# Nanobody mutations against the trigger factor PPIase domain

The target was the FKBP-type PPIase domain of trigger factor from Mycoplasmoides gallisepticum.

Target sequence: GDIAFLDFSGEIDNKAFEGGKAKNYELEIGSNSFIPGFEDQMVGMKVGEKRDLNLTFPKDYHEKTYAGKPVLFKVKLNSIKEVQLP

Starting nanobody, numbered sequentially along the chain: QVKLQESGGGLVQPGGSLRLSCASSVPVSRIMDLGWYRQAPGKQRELVAGIMGRVIIHYADSVKGRFTISRDDAKNTVFLQMNSLTTEDTAVYYCNALLRVRGRTVPYWGQGTQVTVSS

All structures and effects on binding described here were computed predictions, not measurements.

1. As a result of R30Y and G50Y, predicted affinity fell below that of the starting design, the initial reference. Binder R30 in CDR1 had formed a salt bridge with target E28, while framework G50 had grazed target H62. The mutant could not be placed reliably. Losing the charge pair or crowding a glycine site with a ring could each have been responsible.

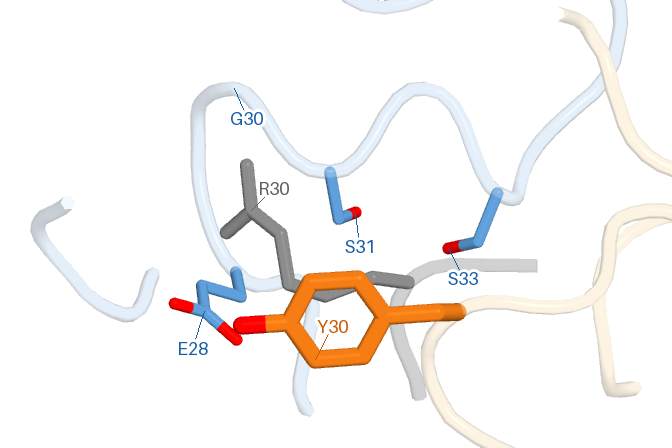
R30Y beside target E28, G30, S31 and S33, with the old side chain in gray, the new one in orange and target residues in blue. Dashes in these pictures mark polar contacts in a single prediction; the description keeps to bonds found in a majority of the models.

2. Carrying R100Y, the binder formed a far stronger predicted interaction than the reference. This CDR3 residue moved from target N32 to target P36, plausibly because an aromatic face suits a proline ring. Binder M32 also reached target Y61, while binder T105 settled against target P58 and hydrogen-bonded to D60. This design became the reference.

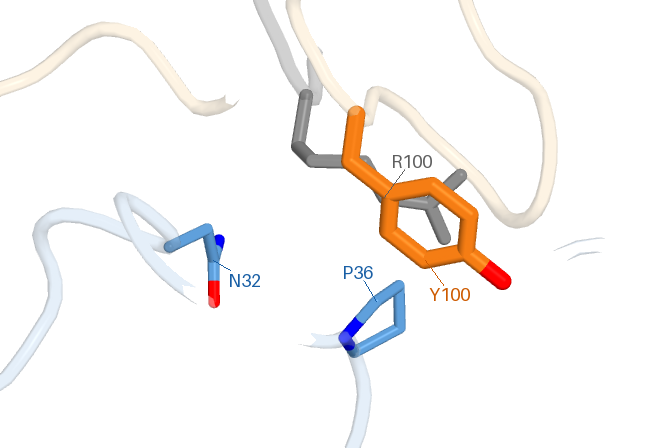
R100Y with target N32 and P36.

3. S29T: predicted binding held steady versus the reference. Both versions of this CDR1 residue made a backbone hydrogen bond to target S33, so the extra methyl group apparently had little to add. The mutation was not kept.

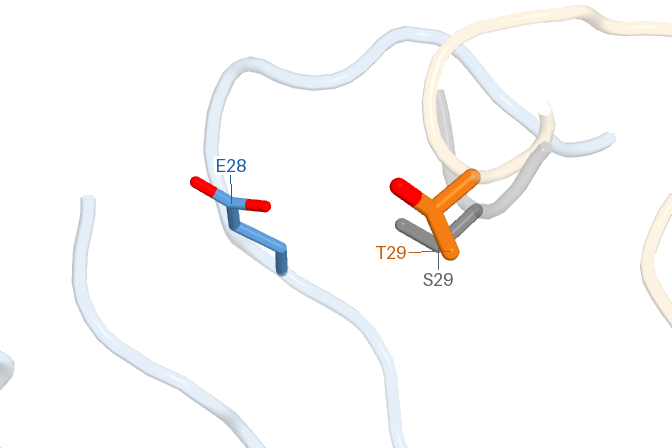
S29T with target E28.

4. What R54K and P107H did to modelled binding was strengthen it. In CDR2, K54 preserved the packing and backbone hydrogen bond with target Y25 but gave up arginine's contacts with target E26. In CDR3, H107 brushed target H62, where proline had lacked a steady partner. Binder I56 lost contact with target F57. These contacts did not explain the gain, and neither mutation was tested alone. Both entered the reference.

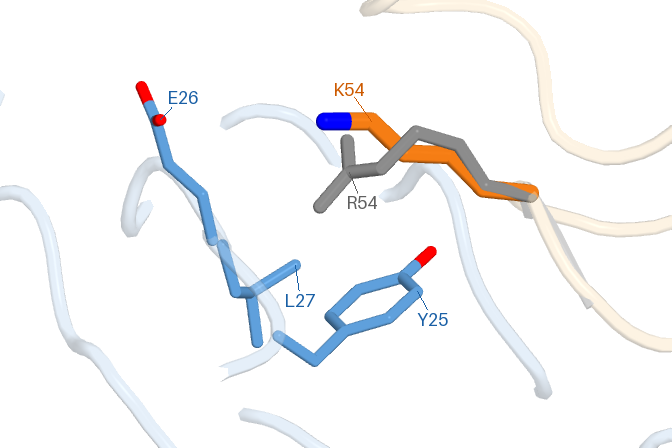
R54K with target Y25, E26 and L27.

5. According to the model, D33A likely enhanced binding by a large margin. D33 in CDR1 had packed against and hydrogen-bonded to target Y61 and H62, which alanine hardly reached. Binder S29 and Y37 also lost hydrogen bonds, but binder M32 gained packing against target F34 and P58, and binder H58 bonded to target Y61. Burying a carboxylate may have cost more than its bonds repaid, or the smaller residue may have let its neighbours fit better. D33A was carried forward.

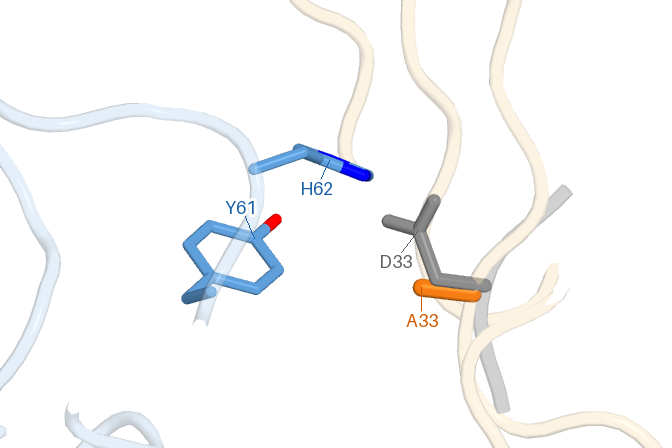
D33A with target Y61 and H62.

6. With L98Q, predicted affinity was neither gained nor lost. This CDR3 position exchanged packing against target Y61 for hydrogen bonds to the backbone and side chain of target D60. Binder M32 and V55 lost contact with target F34 and G19, respectively. The polar gains seemed only to offset the lost packing, and L98 stayed.

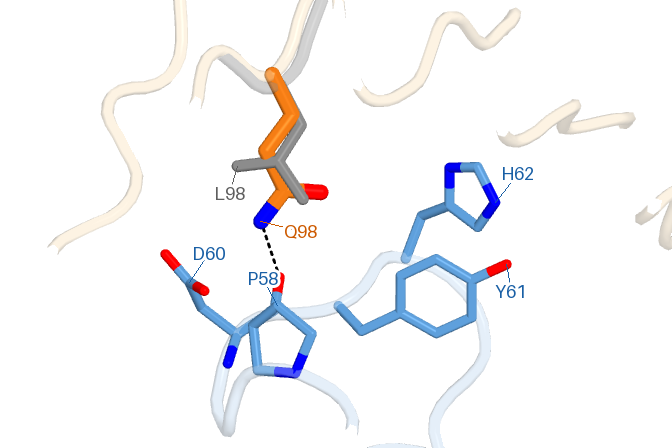
L98Q with target P58, D60, Y61 and H62.

7. Carrying V55A and T105R, the binder was predicted to interact far more weakly than the reference. V55 in CDR2 had covered target F8, G19 and Y25, whereas alanine reached only Y25. R105 stayed against target P58 and formed a salt bridge with D60, but binder M32 and L98 lost packing nearby. Reduced nonpolar contact probably outweighed the new charge pair. Both mutations were dropped.

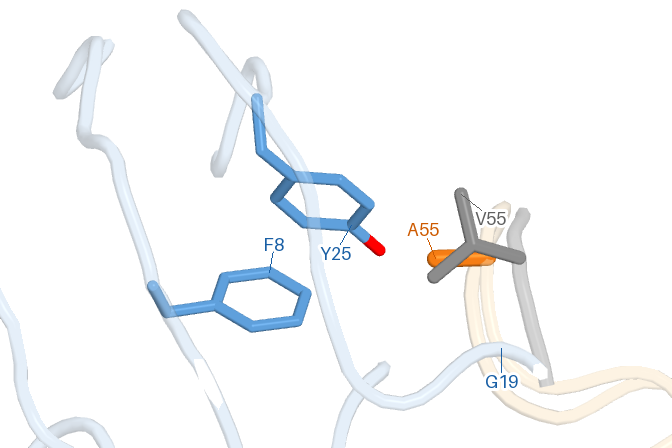
V55A with target F8, G19 and Y25.

8. G53M and Y100L: computed binding deteriorated sharply versus the reference. G53 in CDR2 had only skimmed the target, while methionine reached in among target F8, F34, F38 and F73. L100 retained tyrosine's partners, target N32 and P36. However, binder M32 and M52 both came away from target F34. The added bulk may have displaced them, or leucine may have replaced the ring poorly. Neither mutation was kept.

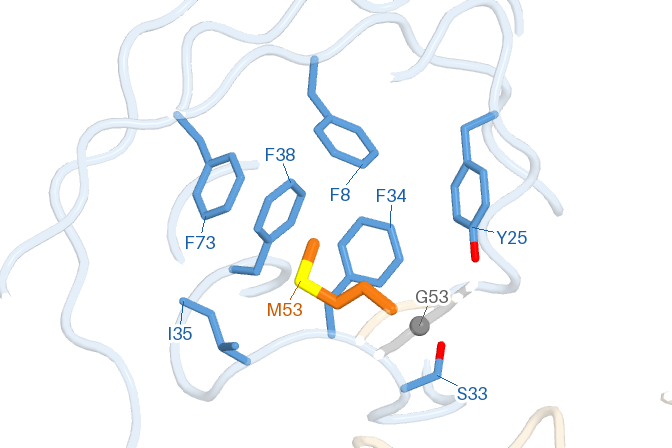
G53M with target residues including F8, F34, F38 and F73.

9. The model indicated that S29D and G53P likely diminished binding greatly. Binder S29 had lightly touched target S31 and S33, as G53 had target Y25, S33 and F34. No dependable pose emerged for the mutant. Proline may have distorted the CDR2 turn, or aspartate may have been repelled by target E28. The reference stood.

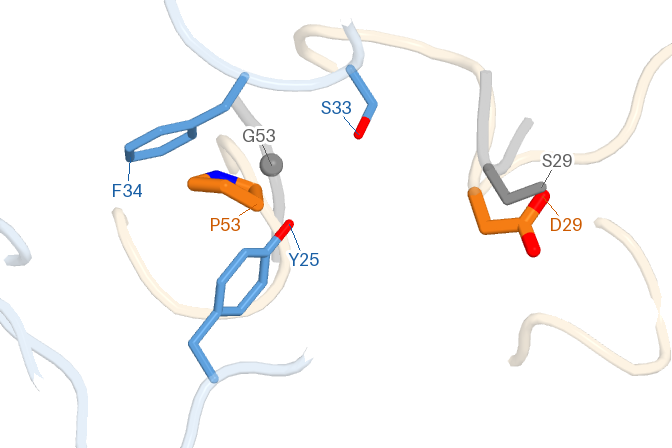
G53P and S29D with target Y25, S33 and F34.

10. The predicted effect of V28I and V55T was to strengthen binding. Binder position 28 in CDR1 had no stable target contact before or after. T55 kept valine's packing against target G19 and Y25, lost F8, and added a hydrogen bond to the G19 backbone. A hydroxyl on a similarly shaped side chain offered the simplest explanation, though an indirect contribution from I28 remained possible. Both mutations joined the reference.

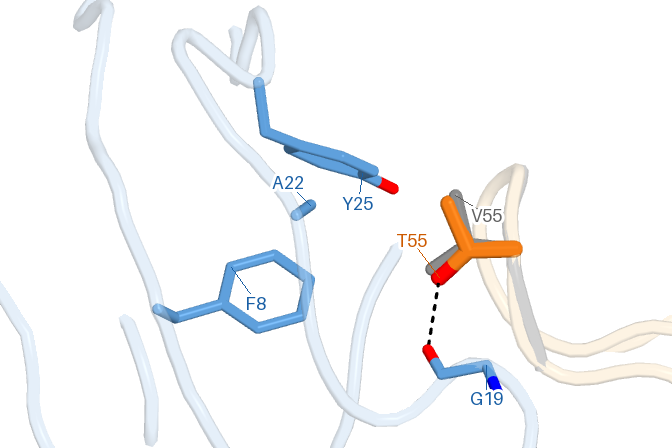
V55T with target F8, G19, A22 and Y25.

11. As a result of G53N and L98Y, much predicted affinity was lost. N53 made a backbone hydrogen bond to target Y25 and lay against F34, while Y98 spread over target P58, D60 and Y61, bonding to D60. Meanwhile, binder K54 lost its backbone bond to target Y25, and binder M32 and I56 each lost some packing. The larger residues seemed to gain contacts at their neighbours' expense, and neither was retained.

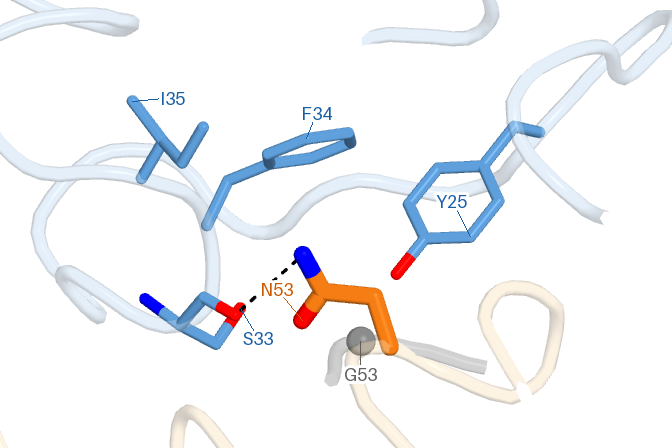
G53N with target Y25, S33, F34 and I35.

12. With I31P and M52A, the modelled interaction was far weaker than that of the reference. I31 in CDR1 had scarcely met the target, but M52 in CDR2 had nestled among target F34, I35, F57 and Y61. The mutant's placement was uncertain. Alanine could have left that hydrophobic patch unfilled, and proline could have bent CDR1. The pair was discarded.

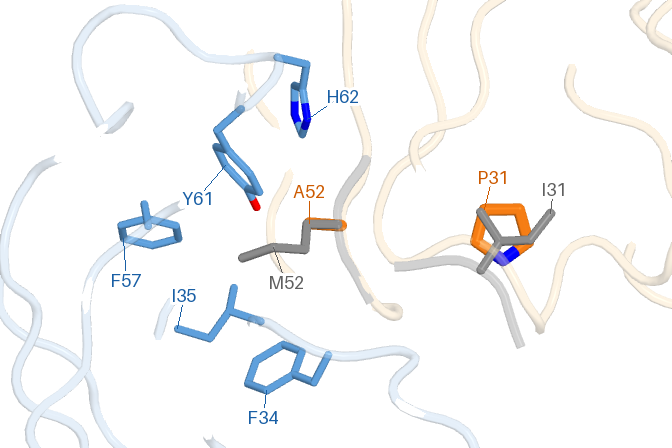
M52A and I31P with target F34, I35, F57, Y61 and H62.

13. I56G and Y100I: predicted binding fell steeply versus the reference. I56 in CDR2 had rested against target F17, G19 and F34, and binder Y100 against target N32 and P36. No reliable complex was obtained, but removing one hydrophobic side chain and replacing an aromatic ring plausibly loosened both loops' hold. The reference was unchanged.

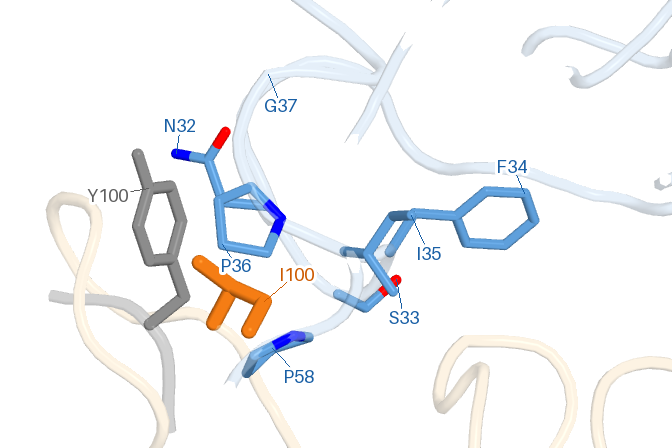
Y100I with target residues including N32, F34, P36 and P58.

14. What K54I and I56W did to computed binding was weaken it greatly. I54 maintained lysine's contacts with target Y25. W56 kept target F17 and F34, left G19, and reached F57 and F73. Elsewhere, binder H58 lost its packing and hydrogen bond with target Y61, and binder Y100 left target N32. The bulky indole may have shifted the binder, although a cost from I54 could not be excluded. Neither was kept.

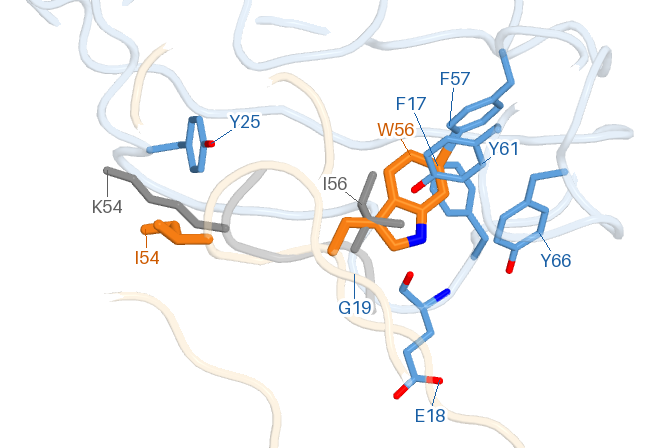
I56W and K54I with target residues including F17, G19, Y25, F57 and Y61.

15. From what the model said, G53N alone likely diminished binding. Asparagine packed against target Y25 and F34 and again made a backbone hydrogen bond to Y25, while binder K54 lost its own. This suggested that the turn depended on glycine's small size or backbone freedom. The loss was milder than in trial 11, hinting that L98Y had added a penalty there. G53 stayed.

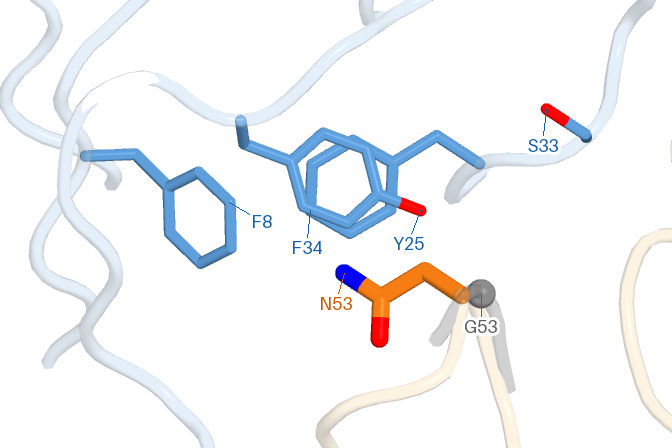
G53N with target F8, Y25, S33 and F34.

16. As a result of M32L and T55G, predicted affinity dropped heavily. M32 in CDR1 had spanned target F34, P36 and P58, while the shorter, branched leucine held only P36. G55 lost threonine's hydrogen bond and packing, leaving a faint contact with target G19. A new bond from binder R30 to the backbone of target G30 apparently could not compensate. Both mutations were rejected.

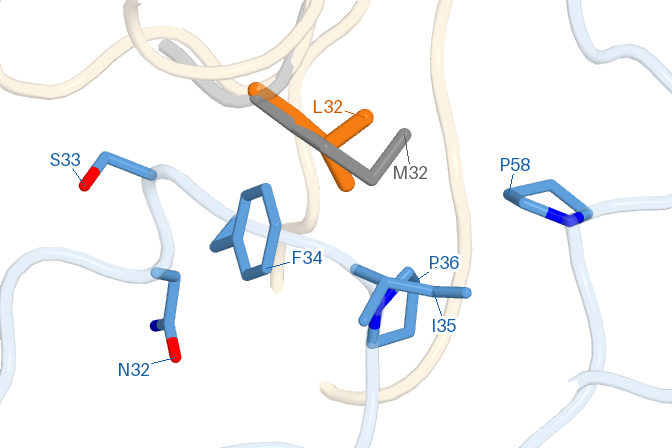
M32L with target residues including F34, P36 and P58.

The best design came from trial 10 and carried V28I, D33A, R54K, V55T, R100Y and P107H. It was predicted to bind far better than the starting nanobody, with a confidently modelled interface.

Final sequence: QVKLQESGGGLVQPGGSLRLSCASSVPISRIMALGWYRQAPGKQRELVAGIMGKTIIHYADSVKGRFTISRDDAKNTVFLQMNSLTTEDTAVYYCNALLYVRGRTVHYWGQGTQVTVSS

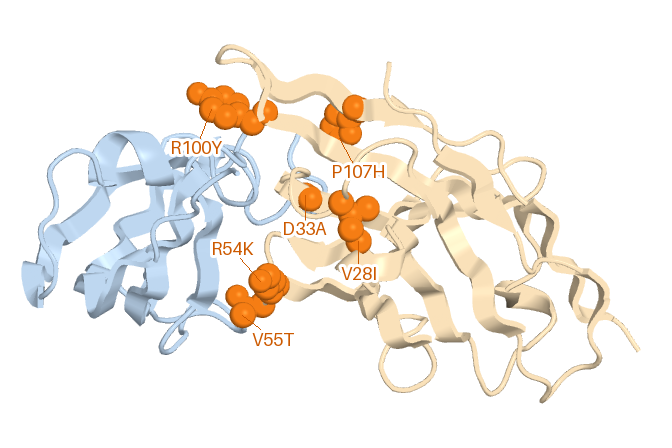
The final complex, with the target in pale blue, the binder in pale orange and side chains that differ from the start as orange spheres.

The predictions favored a binder that covered the target's aromatic surface with medium-sized hydrophobic side chains: M52 against target F34, I35, F57 and Y61, I56 against F17 and F34, M32 across F34, P36 and P58, and L98 against Y61. The clearest single gains came from tyrosine at binder position 100, beside target P36, and from small, uncharged alanine at binder position 33.

Around that core, the favored design placed polar contacts. Binder R30 paired with target E28, the K54 backbone bonded to target Y25, T55 to the backbone of target G19, H58 to target Y61, and both T105 and H107 to target D60.

The predictions disfavored replacing binder G53 in every variant tried. They also went against trimming binder positions 52, 55 or 56, putting leucine at 32, adding large rings at 50, 56 or 98, and introducing proline into CDR1 or CDR2, although that evidence came only from paired mutations. Extra contacts at a mutated position were a poor guide to predicted binding when neighbouring residues lost theirs.